Residue replacements in a nanobody designed against ribosomal protein uS9

Target, small ribosomal subunit protein uS9: MVEKNTYFIGVGRRKTAVATVKLTSGNGVIVIDGKPIEERFTRVQERNVILNPMMVTDTMGKYNAVIKVLGGGVAGQSGAIAHGIARALEKSDDKLRATLKSNGLLTRDDRTKERKKPGLKRARKAPQYTKR

Starting nanobody: QVQLVETGGGLVQAGGSLRLSCVASGGTSPIIIMGWFRQAPGKERDFVAGIYNSDGSTYYQDSVKGRFTISRDNAKNTVYLQMNSLKPEDTAVYYCKAYLTDSGSLRVGSSVWGRGTLVTVSS

Structure prediction before any mutation:
């Protein structure tokens, strides 16, 4: 029987890495690209980065996470995952937003309304249509 | 059962310093993370700092970076929070927390709070 569908999806980005995070109520199981976190990220530093959003929000052990990550190197991927977890947590409880923000965990896009970053850009998007 | 006892709270003038201690005792489950949270009157408990047992790495709330330092003495099974340049908005009950694993994995099997220690910063 399928359980209730309470879940939260967050997409995180760091450098060229993109992570898609799905959180469901659970007991702290984290699976990344079909592997347990310890198997997918063998270095402690990257695993701790991934855990930070749940540590700061005191949600360690409250969710299971299923994660897909593409692009970037190991450091970019761990950052993207952390960002994705933070965005999923924000959706789960709006009260967590302030904590996540004050810990720099929601800052993915420092774009203001009008800005251009080298290599990442509005300039490479489809041109505007000017019609008469 | 792991128990946490905080000490070191008190009344201090703005600009002053305090050092909090949290001693963990008892229990058989390994501690993988220890940290400090605080609760100001009428507010929810908020993260302050954490330390990972695996490599000693730390993480701080932005508002305390550069002022607070978390550290661990493994021989004494104690975590410290050195609080410098204290401000009235740091006034809160400070709680120690430990996250425990069943088998040395990263999966949290349980967690424990301390009883809290009051820090009052007067202007």
């Amino acid at each position: 029987m399928v359980e209730k569908n309470t879940y939260f999806i967050g997409v995180g980005r760091r450098k060229t890495a993109v992570a898609t995070v799905k959180l469901t109520s659970g007991n702290g199981v984290i699976v990344i690209d079909g592997k347990p976190i310890e198997e997918r990220f063998t270095r402690v530093q990257e695993r701790n980065v991934i855990l930070n959003p749940m540590m700061v929000t005191d949600t360690m052990g409250k969710y299971n996470a299923v994660i897909k990550v593409l692009g970037g190197g190991v450091a970019g991927q761990s950052g993207a995952i952390a960002h994705g977890i933070a965005r999923a947590l924000e959706k789960s409880d709006d009260k967590l937003r302030a904590t996540l923000k004050s810990n720099g965990l929601l800052t993915r896009d420092d774009r203001t309304k009008e800005r251009k970053k080298p290599g990442l850009k509005r300039a490479r998007k489809a041109p505007q249509y000017t019609k008469r | 059962q792991v128990q946490l006892v905080e000490t070191g709270g008190g009344l201090v003038q703005a600009g002053g310093s305090l050092r909090l201690s949290c001693v963990a005792s008892g229990g058989t489950s390994p501690i993988i993370i220890m940290g400090w949270f605080r609760q100001a009157p009428g507010k929810e408990r908020d993260f302050v700092a954490g330390i990972y047992n695996s490599d000693g790495s730390t993480y701080y709330q932005d508002s305390v970076k550069g002022r607070f330092t978390i550290s661990r003495d493994n021989a004494k099974n104690t975590v410290y929070l050195q609080m410098n340049s204290l401000k009235p908005e740091d006034t809160a009950v400070y709680y120690c927390k430990a996250y425990l694993t069943d088998s040395g994995s990263l999966r949290v099997g349980s967690s424990v709070w301390g009883r809290g220690t009051l820090v009052t910063v007067s202007s």

The site centers on a helical stretch of the target that presents Asn48, Leu51, Asn52, Met55 and Val56, followed by loop residues Asp58 and Met60. Binder CDR2 covers the helix, CDR3 reaches the loop and target Glu38, and the framework extends to target Lys95 through Asn103. Numbering is sequential along each chain rather than by an antibody scheme.

All structures and binding outcomes here are computed, not measured. Each mutant is compared with the baseline, the best design so far, and its replacements are discarded unless it becomes the new baseline.

The Tyr59→Met/Tyr99→Gly mutant is predicted to be strongly affinity-reducing. Binder Tyr59 lies against target Asn52, Met55 and Val56 and hydrogen-bonds to the Asn103 backbone, while binder Tyr99 contacts target Asp58 and Met60. The mutant cannot be placed reliably, perhaps because two rings are lost at once.

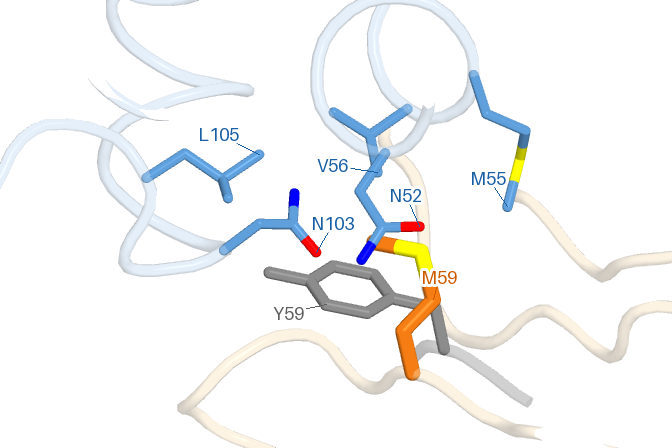
Tyr59→Met is shown with the old side chain gray, the new one orange, and target Asn52, Met55, Val56, Asn103 and Leu105 blue. In every panel, a dashed line is a polar contact in that particular model; the text follows the consensus of the predictions, so the two can differ.

Introducing Tyr59→Asp/Ser105→Gly into the binder sharply lowers its predicted affinity. Binder Ser105 only grazes target Glu38, so the likelier cause is a carboxylate replacing the ring beside nonpolar target Met55 and Val56. No dependable structure emerges to confirm this.

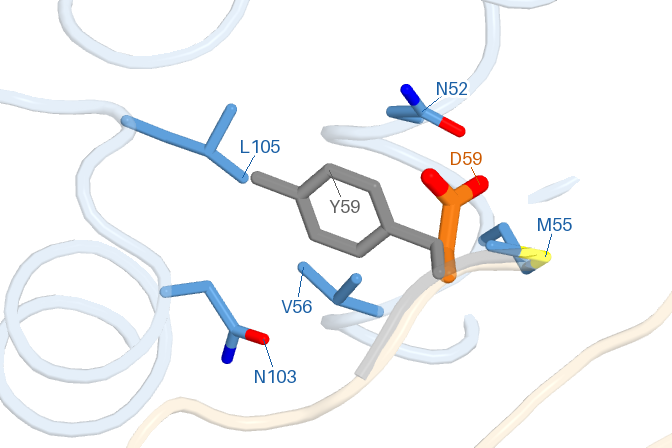
Tyr59→Asp is overlaid on the baseline pose near target Asn52, Met55 and Val56.

With Tyr52→Gln/Ser57→Thr/Tyr99→Trp, the baseline is expected to remain by far the better binder. Binder Tyr52 spans target Asn48, Leu51 and Met55 and hydrogen-bonds to Asn52, and binder Ser57 bonds to target Asn48. Glutamine may cover this surface poorly, but the new contacts are uncertain and the bulkier residues at 57 and 99 could also contribute.

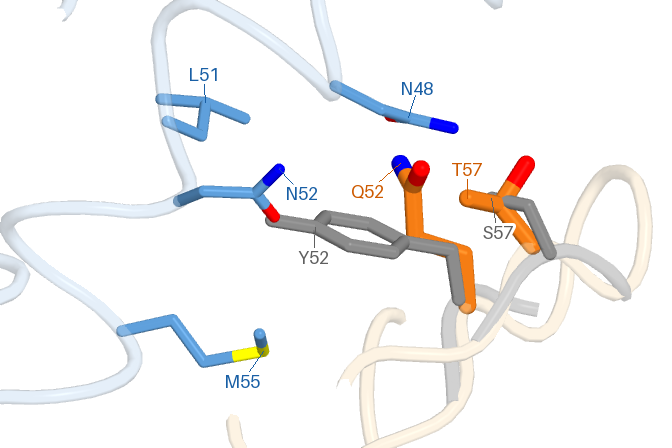
Tyr52→Gln/Ser57→Thr is overlaid on the baseline pose near target Asn48, Leu51, Asn52 and Met55.

Following Gly50→Ser/Asp55→Phe/Tyr99→Lys, the target is predicted to be bound far more weakly than by the baseline. Phenylalanine cannot reproduce the side-chain hydrogen bonding of binder Asp55, which engages target Asn48, and lysine removes the ring next to target Met60. With the complex unresolved, neither effect can be separated from that of adding a side chain at 50, near target Met55.

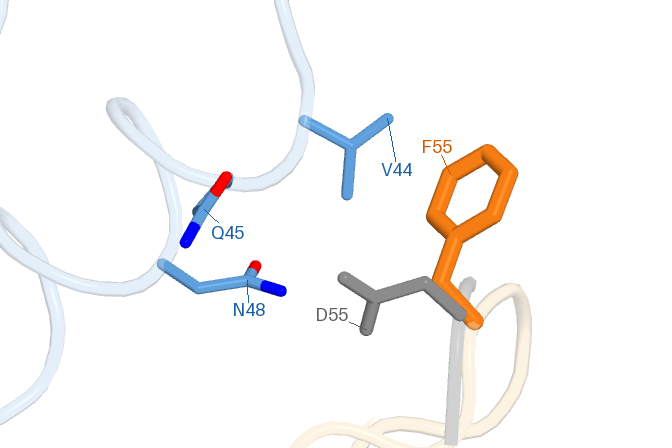
Asp55→Phe is overlaid on the baseline pose near target Val44, Gln45 and Asn48.

The Tyr52→Ser/Tyr59→Ile mutation severely compromises modelled affinity. Both tyrosines rest on target Met55 and supply hydrogen bonds nearby. The smaller side chains probably leave much of the helix uncovered, and no clear binding mode is found.

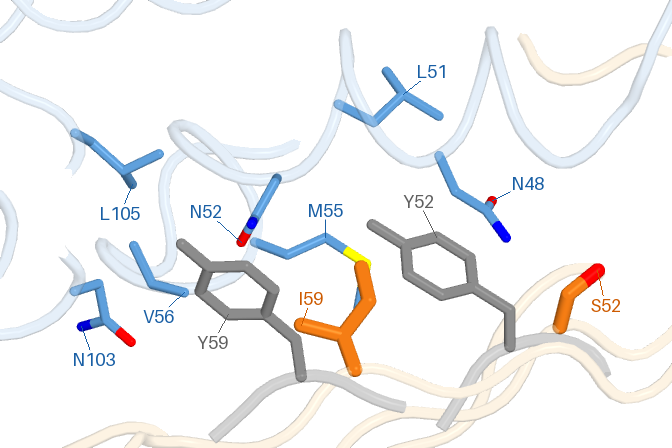
Tyr52→Ser/Tyr59→Ile is shown with target Asn48, Asn52, Met55 and Asn103.

The Gly50→Asp/Arg107→Ile mutant is computed to be strongly affinity-reducing. Binder Gly50 sits just within reach of target Met55, where a charged side chain may be hard to accommodate, and binder Arg107 lies along target Gly28 and Val29. Either replacement could explain why the mutant has no well-defined placement.

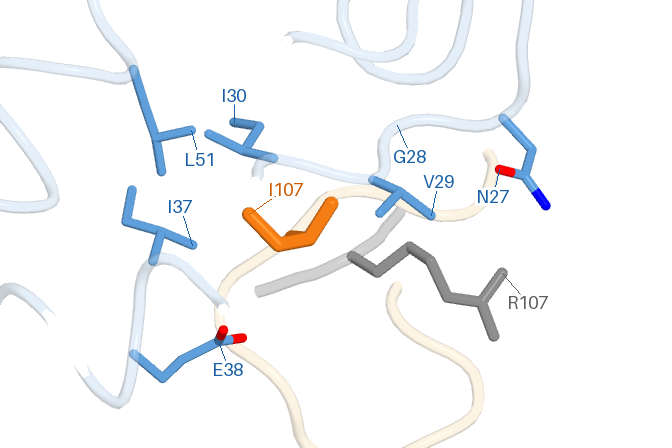
Arg107→Ile is overlaid on the baseline pose near target Asn27, Gly28 and Val29.

Introducing Tyr52→Arg/Leu106→Arg greatly lowers predicted affinity. Binder Leu106 nestles among target Ile37, Glu38, Arg47 and Leu51, the last of which also meets binder Tyr52. Two new positive charges around that leucine, one near target Arg47, are plausibly unfavorable, although their positions cannot be established.

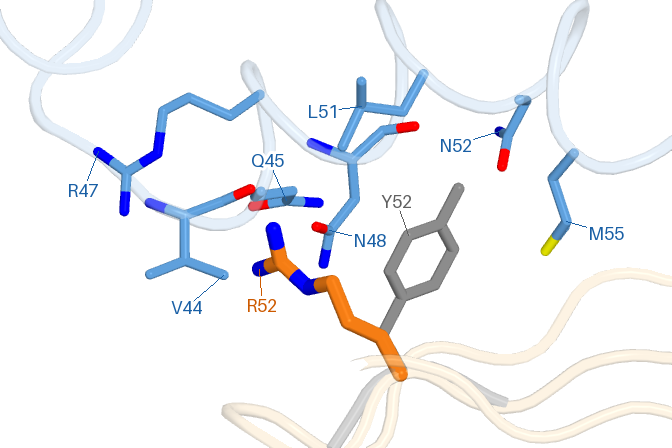
Tyr52→Arg is overlaid on the baseline pose near target Arg47, Asn48, Leu51 and Met55.

If Ser57→Asn/Lys97→Gln/Leu106→Asp is applied, the baseline is expected to be much the stronger binder. Neutral glutamine cannot keep the salt bridge from binder Lys97 to target Asp58, and aspartate at 106 may repel target Glu38. The mutant yields no trustworthy complex in which to check either effect.

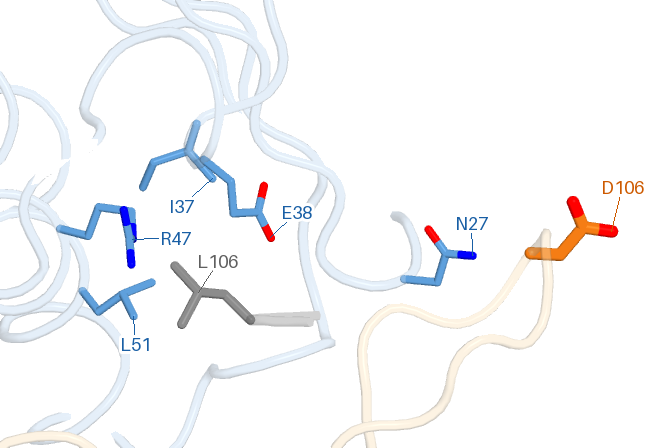
Leu106→Asp is overlaid on the baseline pose near target Ile37, Glu38, Arg47 and Leu51.

Following Tyr99→Phe/Ser105→Thr, the target is predicted to be bound better than by the baseline. Binder Phe99 keeps the contact with target Met60 but gives up the hydrogen bond to Asp58, while binder Thr105, like the serine, only brushes target Glu38. The hydroxyl may be dispensable because binder Lys97 already pairs with that aspartate, but the contacts do not explain the gain. This mutant becomes the baseline.

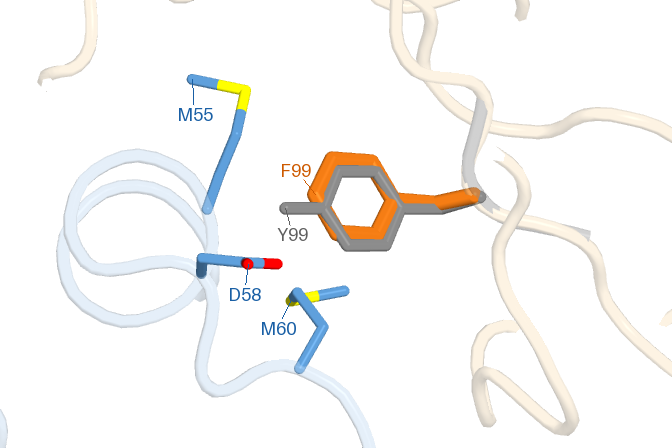
Tyr99→Phe is shown near target Met55, Asp58 and Met60, with the old binder overlaid on the new pose.

The Phe99→Tyr/Ser110→Gly mutation compromises computed affinity. The hydrogen bond to target Asp58 returns, and position 110 has no stable target contact before or after. Elsewhere, binder Val108 gains contact with target Gly61, and binder Asp62 loses its backbone bond to target Ser102. This again suggests a preference for phenylalanine at 99, although the glycine may contribute by loosening CDR3.

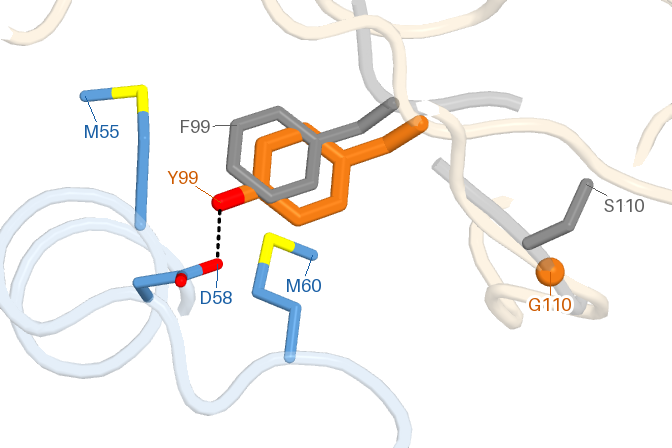
Phe99→Tyr/Ser110→Gly is shown with target Met55, Asp58 and Met60.

The Lys97→Tyr/Val108→Asp mutant is predicted to be strongly affinity-reducing. It removes the positive partner of target Asp58 and puts an acid where valine touches target Met60. Both changes seem ill suited to this loop, and the binder finds no convincing orientation.

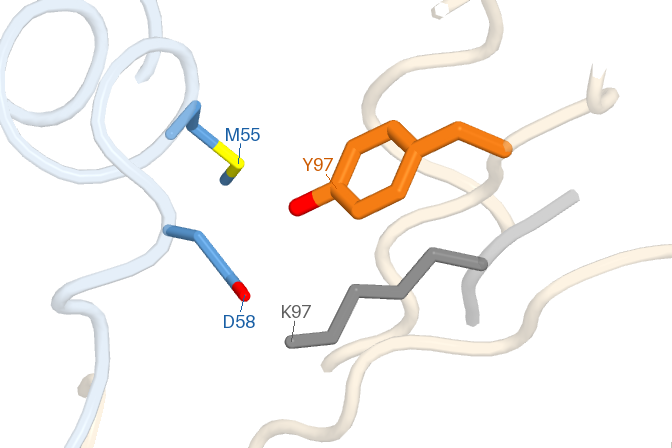
Lys97→Tyr is shown with target Met55 and Asp58.

Introducing Tyr52→Arg/Thr105→Asp/Leu106→Arg lowers modelled affinity by a wide margin. The arginines again replace two residues that cover target Leu51, now with an added acid near target Glu38. The geometry remains undetermined, and the aspartate evidently does not rescue the pair.

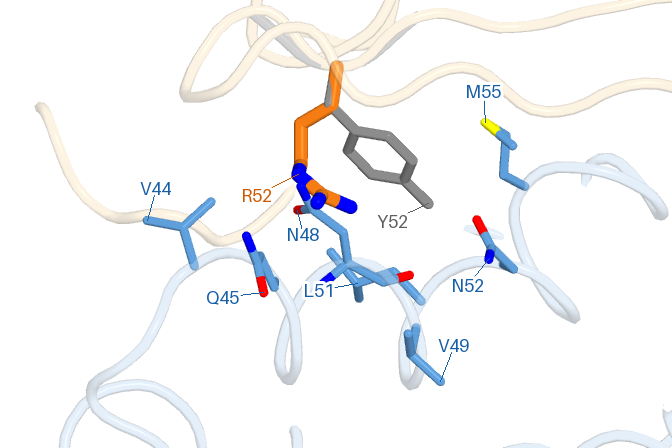
Tyr52→Arg is overlaid on the baseline pose near target Asn48, Leu51, Asn52 and Met55.

With Ser54→Gly/Arg107→Val, the baseline is expected to remain far the better binder. Binder Ser54 touches target Val44 and hydrogen-bonds to Asn48, while binder Arg107 runs along target Asn27 to Val29. Shortening both may release two edges of the interface, though the mutant's own contacts cannot be assigned.

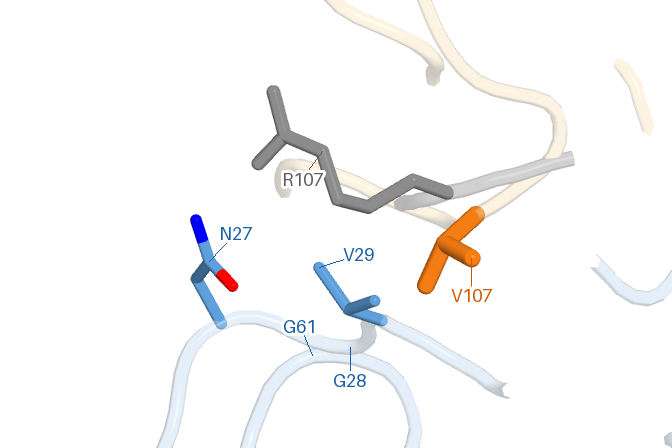
Arg107→Val is shown with target Asn27, Gly28, Val29 and Gly61.

Following Tyr52→Thr/Leu106→Arg, the target is predicted to be bound much less well than by the baseline. Threonine is probably too short to span target Asn48 to Met55 as the ring does, and arginine again brings positive charge toward target Arg47. No reliable complex distinguishes these explanations.

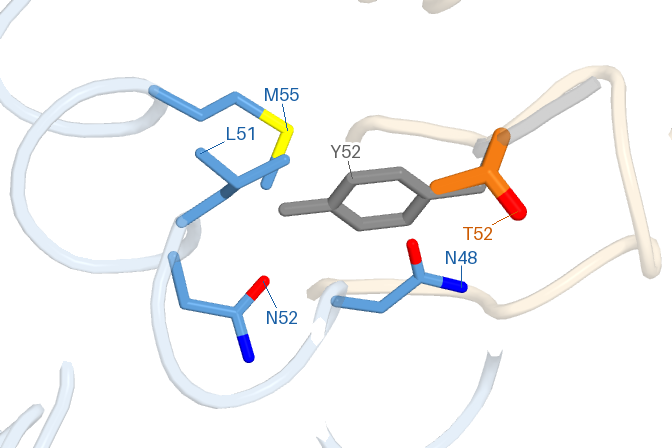
Tyr52→Thr is overlaid on the baseline pose near target Asn48, Leu51, Asn52 and Met55.

The Tyr59→Thr/Leu106→Thr mutation boosts predicted affinity. Binder Thr59 trades the tyrosine's broad packing for a hydrogen bond to target Asn52. Binder Thr106 loses contact with target Leu51 but adds a side-chain hydrogen bond to Glu38 alongside the existing backbone one. Binder Tyr52 and Phe99 gain packing against target Asn52 and Met55, respectively, while binder Ser57 and Arg107 lose their links to target Asn48 and Asn27. The new interactions may outweigh the losses, though neither threonine can be credited alone. Both are carried into the new baseline.

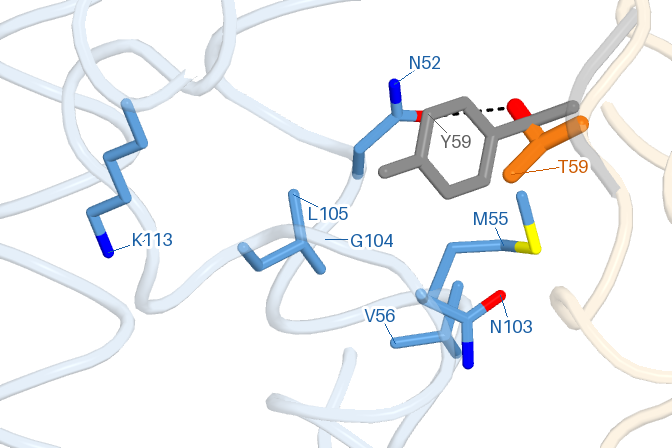
Tyr59→Thr is shown with target Asn52, Met55, Val56 and Asn103.

The Ile33→Ala/Tyr52→Phe/Thr59→Tyr mutant is computed to be affinity-enhancing. Binder Phe52 loses the tyrosine's hydrogen bonds yet still covers target Asn48, Leu51, Asn52 and Met55, suggesting that the ring matters more than the hydroxyl. The restored binder Tyr59 lies against target Asn52 and Met55, while binder Ala33 largely withdraws from target Met55 and Met60. Binder Gln61 and Arg107 pick up contacts with target Ser102 and Asn27, respectively. The smaller residue at 33 may let the rings settle around the helix, but the three effects are not separable. This mutant becomes the baseline.

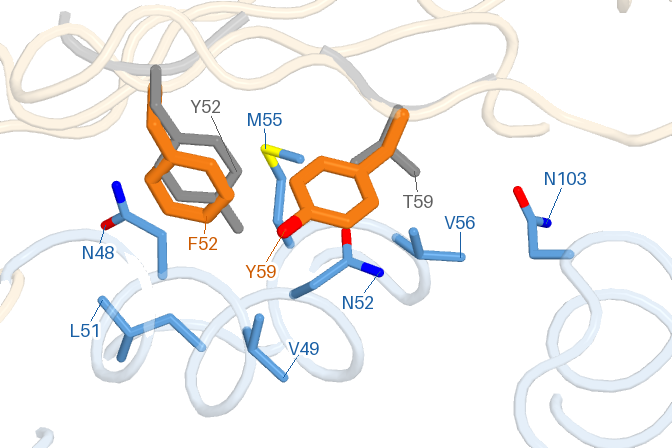
Tyr52→Phe/Thr59→Tyr is shown with target Asn48, Leu51, Asn52 and Met55.

Introducing Phe52→Tyr/Ser57→Ile sharply lowers expected affinity. Tyrosine at 52 is tolerated in earlier baselines, so suspicion falls on the bulky isoleucine, which replaces a serine at the edge of target Asn48. Tyrosine could also fit less well beside the altered neighbors, and the structure is too uncertain to decide.

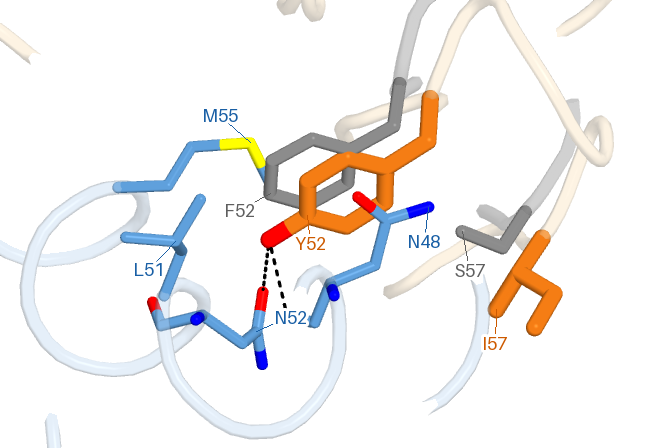
Phe52→Tyr/Ser57→Ile is shown with target Asn48, Leu51, Asn52 and Met55.

If Tyr59→Gly/Thr105→Leu is applied, the baseline is predicted to be much the better binder. Binder Gly59 abandons target Asn52 and Met55 and only skims Asn103. In the binder framework, Phe47 loses target Met55 and Asn103, and Gln61 loses target Ser102. Binder position 105 stays marginal to target Glu38, so removal of the side chain at 59 is the likelier cause.

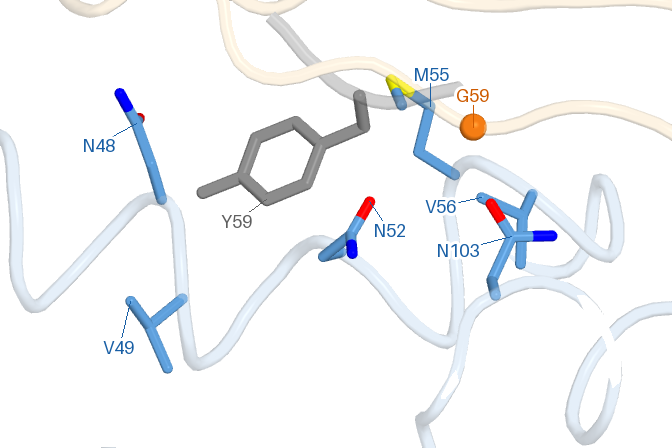
Tyr59→Gly is shown with target Asn52, Met55, Val56 and Asn103.

The best design overall carries Ile33→Ala/Tyr52→Phe/Tyr99→Phe/Ser105→Thr/Leu106→Thr. Its interface is modelled with confidence, and it is predicted to bind far better than the starting nanobody.

Final sequence: QVQLVETGGGLVQAGGSLRLSCVASGGTSPIIAMGWFRQAPGKERDFVAGIFNSDGSTYYQDSVKGRFTISRDNAKNTVYLQMNSLKPEDTAVYYCKAFLTDSGTTRVGSSVWGRGTLVTVSS

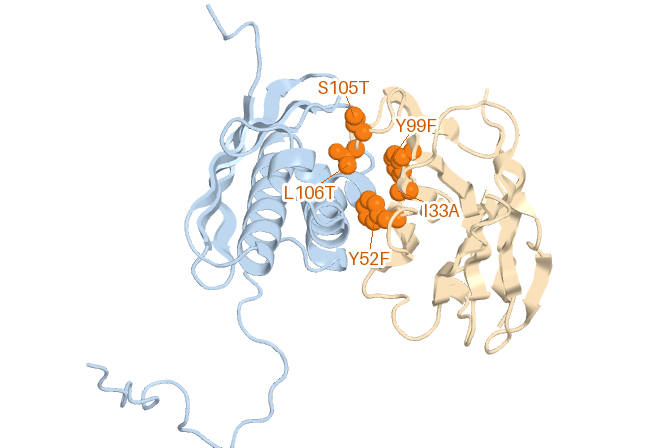
The final complex shows the target in pale blue and the binder in pale orange, with side chains that differ from the start as orange spheres.

The predictions favor a binder that surrounds target Met55 with aromatic rings, here Phe47, Phe52, Tyr59 and Phe99. Positions 52 and 99 need no hydroxyl, position 59 also accepts a threonine that bonds to target Asn52, and position 33 can be small. Polar contacts frame this core: binder Ser54 and Asp55 with target Asn48, binder Lys97 with target Asp58, binder Thr106 with target Glu38, and binder Glu44 with target Lys95. A long arginine at 107 lines the target loop at Asn27 to Val29, and a nonpolar valine at 108 meets target Met60.

The predictions disfavor nonaromatic residues at binder position 52, charge at 106 or 108, added bulk at 50 or 57, loss of Lys97 or Arg107, and glycine, aspartate, methionine or isoleucine at 59. Because every mutant combines replacements, these position-by-position preferences remain inferences.